# Antibody Fv designs against a DUF6894 domain-containing protein from Hyphomicrobiales

Target sequence: MPRYYFNIDDGRRLLRDEDGTEFATEEAMRADASRLLPEIARDEIRGEGTRELSLAVRDEAGRDVFAARLAFTAEGPAPSDPSG

Starting Fv, numbered sequentially along each chain: VH: EVQLQESGPSLVKPSQTLSLTCSVTGDSVSDNGWSWIRKFPGNKLEYMGYILVAGLKKYHPSLKSRISITRDTSKNQYYLQLNSVTTEDTATYYCASFRGVVWGAGTTVTVSS VL: DIVLTQSPATLSVTPGDSVSLSCRASQSVDDYLHWYQQKSHESPRLLIKYASTLESGIPSRFSGSGSGTDFTLSINSVETEDFGMYFCQQHDTESFTFGGGTKLEIK

A model of the two together, with the target as the first chain:
């Protein structure tokens, strides 16, 4: 079965996947891959601001075969009716 | 409620492979990240490694050449294999959720001739 | 590899005392530092995550502070159930290193 490698960048650190994981189909790989960023990000996003995590998936030949991005923005209450 | 339970041998001979099982109830093993941690005699803790959703694994650098963490969704279990054990691998082994909120009770493994 | 140094190694106190436990990292871990309690014959229990966030279900007498390299766990008015080992753990690098622990014991 094809093996894929998942590399994650949270803007501070690069998490490299050295072992990889085998998947029966590319569809199965993509379904699982899109759940990985939320798992990593769960407590990284604390309070207001913008955070972005990115995922790059490579095959055994080192070719990029899938990518995903998780962006989070939280803002305090905006004035409904600004004066001026 | 998520619960974790370790199982496996309490005695392993040097040079053999230590194999432990963590049984997960109250969650699917494929829907969360899971880890193995051990406590040596003398109260020193070592984080051994983890497996996340999609199968992403990371191991402590000192164990990388002889550790394997895997999972089996059909049995709702994940596993530790530690090859070529020595007496210095004698410890209490814990399974835990990746974020450290849920822990098993631990299982003591002695490596001795 | 990051070394976490906890001090003191042992702290003897009377119930009702307020105490502070120190954890120093050999390099910055930002706020990626957690505190665990472990009593005899029990599993570790997460107390504080990300230096200062109290885990759900943990009594408010526990608090954490610090960032970078110097971190403190504070217990306001120690209760008898608080005696045991306390470990810090960094979550910034892949090794997820634990400190050597501080034993909190009854005087």
């Amino acid at each position: 079965m094809p093996r894929y490698y998942f590399n994650i960048d949270d803007g501070r650190r690069l998490l490299r996947d050295e072992d990889g994981t085998e998947f029966a189909t590319e569809e199965a790989m993509r379904a699982d891959a899109s759940r990985l960023l939320p798992e990593i990000a769960r407590d990284e996003i604390r309070g207001e601001g913008t955070r972005e995590l990115s995922l790059a998936v490579r095959d055994e030949a080192g070719r990029d075969v899938f990518a995903a991005r998780l962006a989070f923005t939280a803002e305090g209450p905006a004035p409904s009716d600004p004066s001026g | 409620e998520v619960q974790l339970q370790e199982s496996g041998p309490s005695l392993v001979k040097p040079s053999q492979t230590l194999s432990l099982t963590c049984s997960v109830t109250g969650d699917s093993v494929s829907d969360n990240g899971w880890s193995w941690i051990r406590k040596f005699p003398g109260n020193k803790l070592e984080y051994m490694g983890y497996i996340l959703v999609a199968g992403l694994k990371k191991y402590h650098p000192s164990l990388k050449s002889r550790i394997s963490i895997t999972r089996d969704t059909s049995k709702n279990q994940y596993y530790l294999q530690l090859n070529s054990v020595t007496t210095e691998d004698t410890a209490t082994y814990y399974c835990a959720s990746f974020r450290g909120v849920v822990w098993g009770a631990g299982t003591t493994v002695t490596v001795s001739s | 590899d990051i070394v976490l140094t906890q001090s003191p190694a042992t702290l003897s106190v009377t119930p009702g005392d307020s105490v502070s436990l120190s954890c120093r990292a050999s390099q910055s871990v930002d706020d990626y530092l957690h505190w665990y309690q472990q009593k005899s014959h029990e599993s570790p229990r997460l107390l504080i995550k990300y230096a200062s966030t109290l885990e759900s279900g943990i009594p408010s007498r526990f608090s954490g502070s610090g960032s970078g390299t110097d971190f403190t766990l504070s217990i306001n008015s120690v209760e008898t159930e608080d005696f045991g080992m306390y470990f810090c753990q960094q979550h910034d690098t892949e090794s997820f290193t634990f400190g050597g622990g501080t034993k909190l014991e009854i005087k």

All structures and binding effects described here were predicted by computation, not measured in a laboratory.

## Design 1: VH Lys57Thr, VL Lys49His

VH Lys57, in CDR-H2, grazed target Asp19, Gly20 and Thr21, while framework VL Lys49 made no lasting contact. The pair sharply weakened predicted affinity.

Thr57 remained peripheral and His49 unengaged. Elsewhere, some contacts appeared, but hydrogen bonds from VH Ala54 to target Thr21 and VH Arg99 to target Glu39 disappeared. The cost may have been indirect.

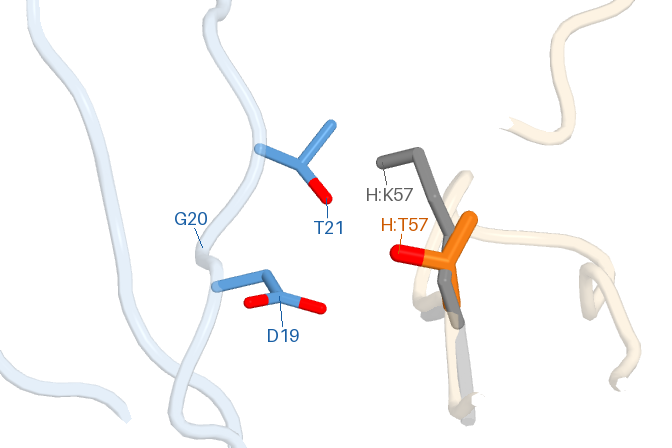
VH Lys57Thr near target Asp19, Gly20 and Thr21, with the old side chain gray, the new one orange and target residues blue. These views use one predicted model apiece and draw its polar contacts as dashes; the text follows the consensus of the predictions, so the two can differ.

## Design 2: VH Ser30Thr, Leu56Ala, Lys58Asn, VL Glu55Leu

VH Ser30 made a backbone hydrogen bond to target Arg35. VH Leu56 lay against target Leu15, Asp17 and Leu36, and VH Lys58 against Leu15, also bonding to the Arg16 backbone. VL Glu55 had no stable contact. This variant was expected to bind far more weakly than the parent.

No reliable complex emerged. Shrinking Leu56 may have left a hydrophobic patch uncovered, although no mutation was tested alone.

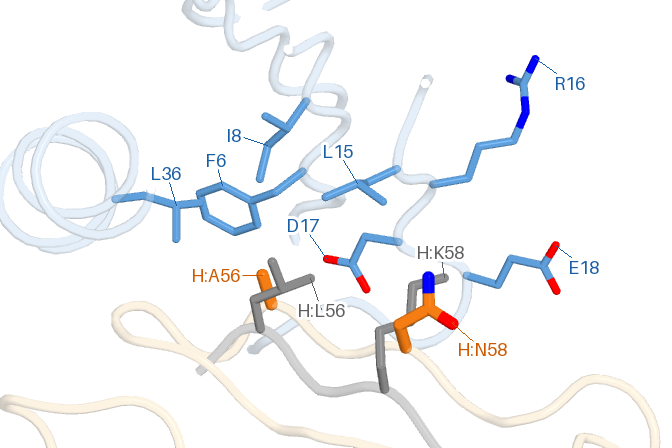
VH Leu56Ala and Lys58Asn near target Leu15, Arg16, Asp17 and Leu36.

## Design 3: VH Leu52Phe, Ala54Leu

In CDR-H2, Leu52 rested on target Leu36 and Ile40. VH Ala54 fitted against target Phe6 and Asp32, its backbone bonding to Thr21. The mutations yielded a binder predicted to grip far less firmly than the parent.

Its placement was uncertain. Both replacements were hydrophobic but larger, and probably crowded a close fit.

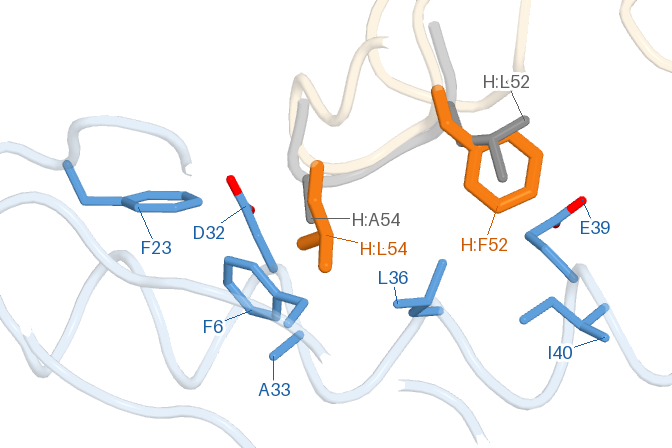
VH Ala54Leu and Leu52Phe near target Phe6, Asp32, Leu36 and Ile40.

## Design 4: VH Lys58Glu, VL Tyr32Trp

VH Lys58 contacted target Leu15 and the Arg16 backbone. VL Tyr32, in CDR-L1, lay against target Arg12 and Glu44 and hydrogen-bonded to the latter. The model expected binding to fall.

Glu58 traded the Arg16 bond for a salt bridge to target Arg13. Trp32 spread onto target Asp43 and Arg46 but lost the Glu44 bond. Broader contact apparently did not replace well-placed hydrogen bonds.

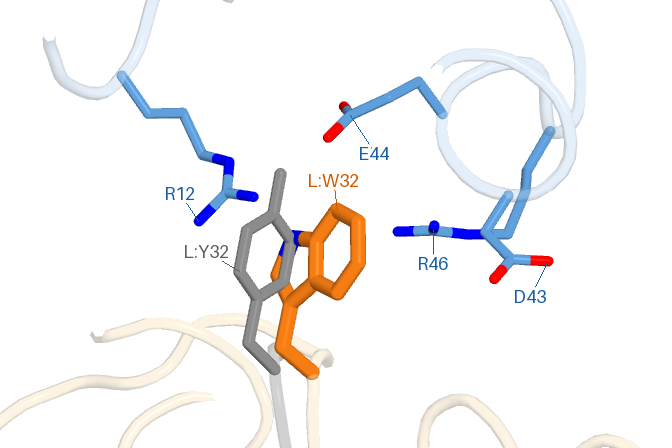
VL Tyr32Trp with target Arg12, Asp43, Glu44 and Arg46.

## Design 5: VH Asp31Ser, Asn32Asp, Ala54Gly, Arg99Ser

VH Asp31 formed a salt bridge with target Arg35, VH Asn32 brushed Glu39, and VH Ala54 sat against Phe6 and Asp32. In CDR-H3, Arg99 bonded to the target's Glu39 backbone, paired with Asp43 and pressed against Arg42. Per the model, binding moved steeply downward.

No dependable pose was found. Stripping salt bridges and a packing methyl group together probably removed too much support.

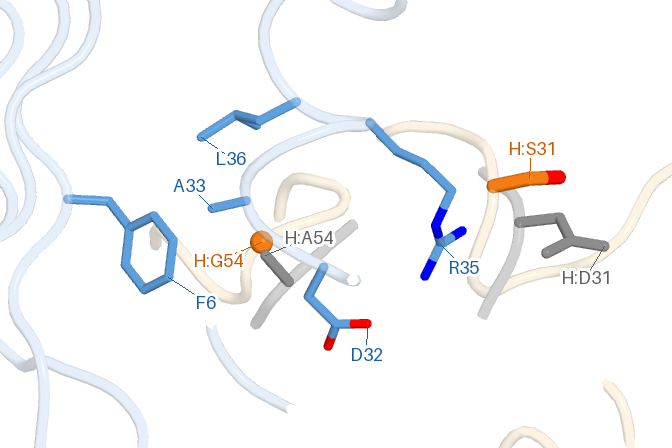
VH Ala54Gly and Asp31Ser near target Phe6, Asp32 and Arg35.

## Design 6: VH Arg99His, VL His91Lys

VH Arg99 paired with target Asp43 but sat beside the like-charged Arg42. VL His91, in CDR-L3, had no persistent contact. These mutations improved predicted affinity and were carried forward in the new parent.

His99 kept the Glu39 backbone bond, packed against target Arg42 and Asp43, and hydrogen-bonded to Asp43. Lys91 only skimmed target Arg13. VL Lys49 gained a salt bridge to Asp43, and VL Tyr50 a hydrogen bond to target Glu44. A largely neutral histidine plausibly relieved repulsion, though Lys91 may have contributed.

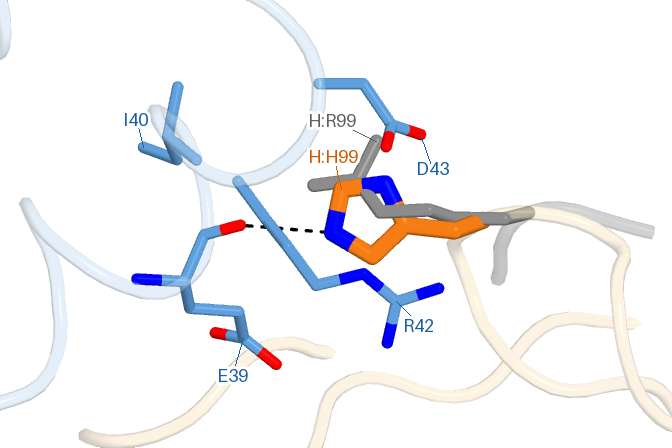
VH Arg99His with target Glu39, Ile40, Arg42 and Asp43.

## Design 7: VH Gly33Phe, Lys58Tyr

The backbone of VH Gly33, in CDR-H1, bonded to target Glu39, and VH Lys58 lay beside target Leu15. Binding was expected to be much weaker than the parent's.

The complex could not be modelled confidently. Glycine permits a close backbone approach, which a ring probably obstructed, although Tyr58 could share the blame.

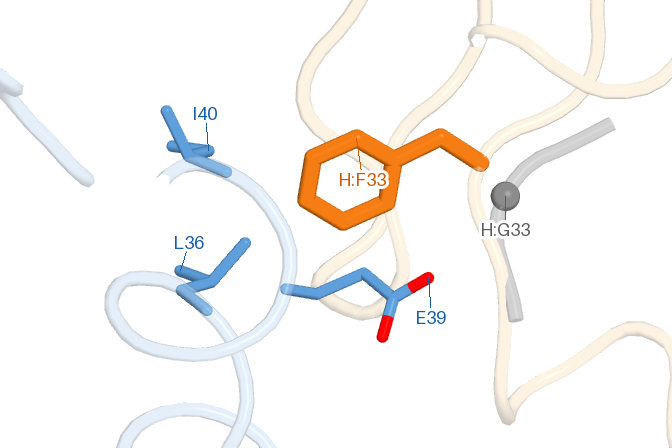
VH Gly33Phe near target Leu36, Glu39 and Ile40.

## Design 8: VH Asn32Ser, VL Thr93Val

VH Asn32 grazed target Glu39, and VL Thr93, in CDR-L3, grazed target Arg13. The result was predicted to grip more firmly and became the parent.

Ser32 stayed marginal, while Val93 settled against target Leu15 and Ile40. Exchanging a hydroxyl for a methyl suited those nonpolar neighbors and was the likelier source of the gain. VH Leu56 also picked up target Leu36, though hydrogen bonds from VH Ser30, Lys58 and His99 were lost.

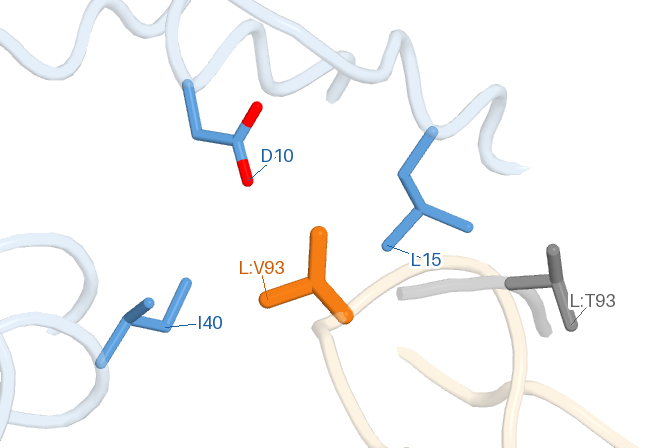
VL Thr93Val with target Asp10, Leu15 and Ile40, the old binder overlaid on the new pose.

## Design 9: VH Gly55Ala, VL Ser95Ile

VH Gly55, in CDR-H2, lightly touched target Thr21, as VL Ser95 did target Arg13. The model expected binding to fall sharply.

Ala55 packed and hydrogen-bonded with Thr21, while Ile95 found no partner. Some earlier hydrogen bonds returned, but VH Leu52 and Val53 lost contacts with target Glu39, and VH Leu56 with Leu15. The added methyl may have displaced CDR-H2.

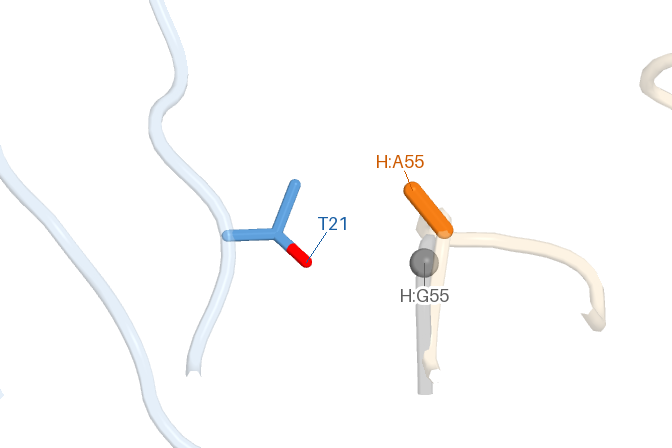
VH Gly55Ala beside target Thr21.

## Design 10: VH Leu56Thr, VL Ser95Arg

VH Leu56 covered target Ile8, Leu15, Asp17 and Leu36, while VL Ser95 just reached target Arg13. Per the model, binding moved far downward.

Thr56 only skimmed the patch, and Arg95 placed positive charge beside Arg13. Poorer nonpolar packing and repulsion were both plausible causes.

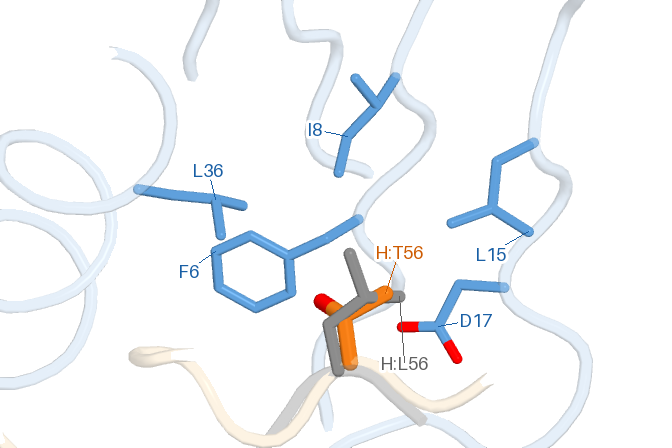
VH Leu56Thr with target Phe6, Ile8, Leu15, Asp17 and Leu36.

## Design 11: VH Gly33Tyr, VL Tyr32Asn

VH Gly33 bonded through its backbone to target Glu39. VL Tyr32 lay against target Arg12 and bonded to Glu44. The mutations greatly weakened predicted affinity.

No credible pose remained. As in design 7, a ring at VH 33 probably lacked room, while Asn32 gave up the aromatic surface facing Arg12.

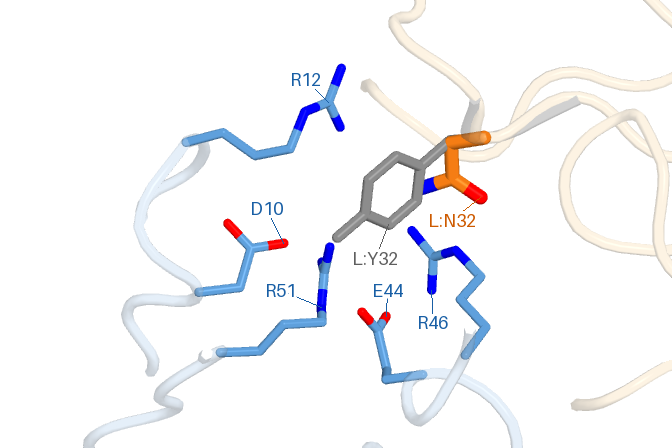
VL Tyr32Asn near target Arg12 and Glu44, the variant overlaid on the parent's pose.

## Design 12: VL Tyr32Phe, Tyr50Phe

Both tyrosines hydrogen-bonded to target Glu44. VL Tyr32 also lay against Arg12, and Tyr50, in CDR-L2, against Asp43, Glu44 and Arg46. This variant was expected to bind more weakly than the parent.

Phe50 kept its packing and Phe32 rested on target Arg12 and Arg13, but neither could bond to Glu44. Since only hydroxyls were removed, at least one evidently mattered.

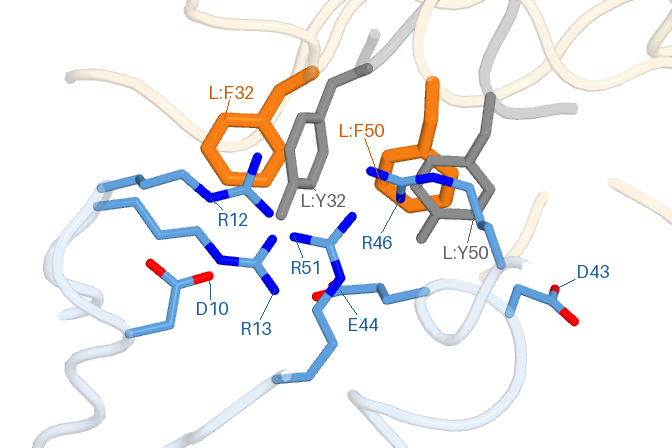
VL Tyr32Phe and Tyr50Phe with target Arg12, Arg13, Asp43, Glu44 and Arg46.

## Design 13: VH Leu56Pro, Lys58Asn, Val101Asp, VL Glu94Arg

VH Leu56 covered target Ile8, Leu15, Asp17 and Leu36, and VH Lys58 adjoined Leu15. VH Val101, in CDR-H3, grazed target Arg42, while VL Glu94 lay against Arg13. The combination gave a firmer predicted grip and became the parent.

Pro56 packed against target Phe6, Ile8 and Leu36, Asn58 kept Leu15, and Asp101 formed a salt bridge with Arg42. That bridge and proline's compact nonpolar ring may have outweighed Arg94's like charge beside Arg13 and the loss of backbone bonds from VH Gly33 and Val53 to target Glu39. Individual contributions remained unresolved.

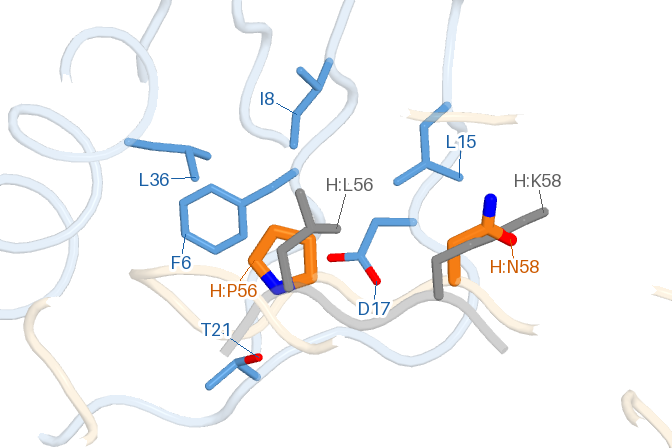
VH Leu56Pro and Lys58Asn with target Phe6, Ile8, Leu15 and Leu36.

## Design 14: VH His99Trp, VL Lys49Tyr

VH His99 bonded to the target's Glu39 backbone and nestled against Ile40 and Arg42. VL Lys49, though near Arg42, formed a salt bridge with Asp43. The model expected binding to plunge.

The binder had no trustworthy placement. Tryptophan was possibly too bulky, and tyrosine could not preserve the salt bridge.

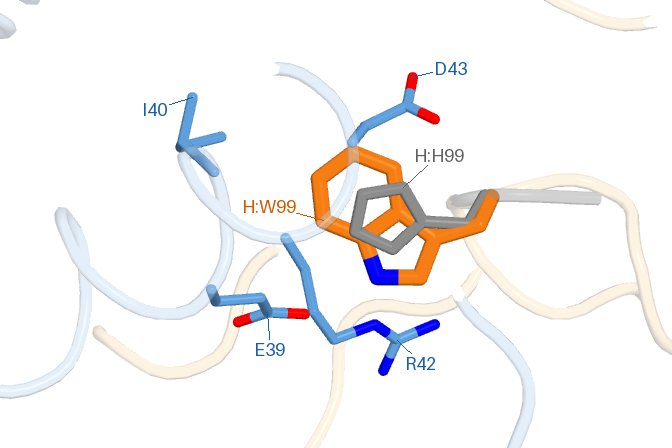
VH His99Trp near target Glu39, Ile40, Arg42 and Asp43.

## Design 15: VH Asp31Glu, Tyr50Pro

VH Asp31 paired with target Arg35, and VH Tyr50, in CDR-H2, brushed target Leu15. Per the model, binding moved sharply downward.

Glu31 kept the charge but lost the salt bridge, and Pro50 made no lasting contact. VH Ser30 and Val53 also lost Arg35, despite gains elsewhere. Glutamate may have been too long, or proline may have distorted the start of CDR-H2.

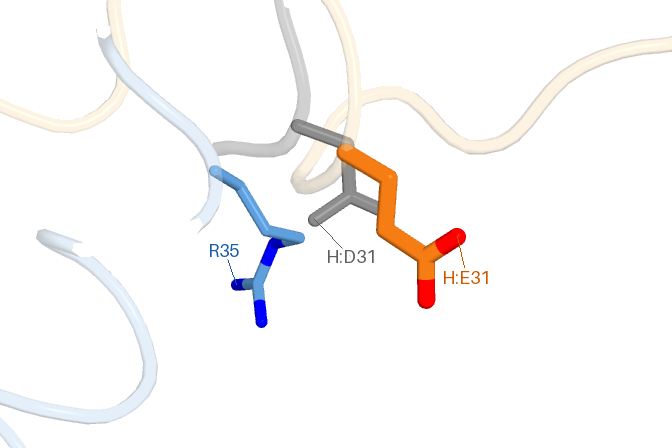
VH Asp31Glu beside target Arg35.

## The best design and what the target wants

Design 13 was best, with a confidently modelled interface and far stronger predicted binding than the start. It carried VH Asn32Ser, Leu56Pro, Lys58Asn, Arg99His and Val101Asp, plus VL His91Lys, Thr93Val and Glu94Arg.

Final sequence: VH: EVQLQESGPSLVKPSQTLSLTCSVTGDSVSDSGWSWIRKFPGNKLEYMGYILVAGPKNYHPSLKSRISITRDTSKNQYYLQLNSVTTEDTATYYCASFHGDVWGAGTTVTVSS VL: DIVLTQSPATLSVTPGDSVSLSCRASQSVDDYLHWYQQKSHESPRLLIKYASTLESGIPSRFSGSGSGTDFTLSINSVETEDFGMYFCQQKDVRSFTFGGGTKLEIK

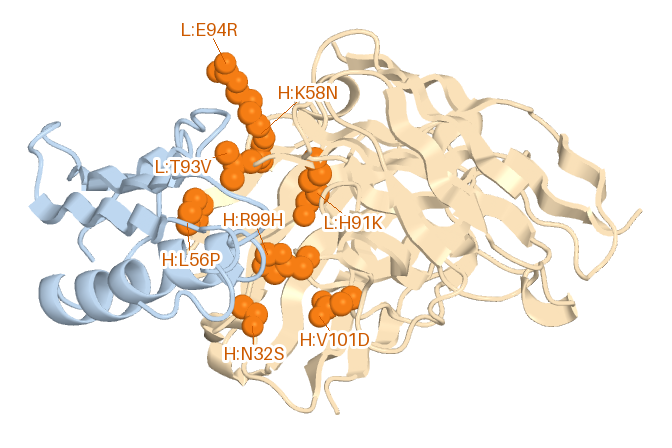
The final complex, with the target pale blue, the binder pale orange and side chains differing from the start as orange spheres.

The predictions favored closely fitting nonpolar side chains over target Phe6, Ile8, Leu15, Leu36 and Ile40: VH Leu52, Val53, Ala54 and Pro56, with VL Val93. Around that patch, they favored acids facing target arginines: VH Asp31 at Arg35, VH Asp101 at Arg42, VL Asp30 and Asp92 at Arg12, and VL Asp31 at Arg46 and Arg51.

Along target Glu39 to Glu44, the preferred partners were a compact, polar VH His99, VL Lys49 for Asp43 and VL Tyr50 for Glu44. VL Tyr32 finished against target Arg12, bonded to the Asp10 backbone.

The predictions argued against enlarging VH Gly33, Leu52, Ala54 or Gly55, putting alanine or threonine at VH 56, using serine or tryptophan at VH 99, and replacing VH Asp31, VL Lys49 or the VL tyrosines at 32 and 50. Every design combined mutations, so these preferences are inferences about each position.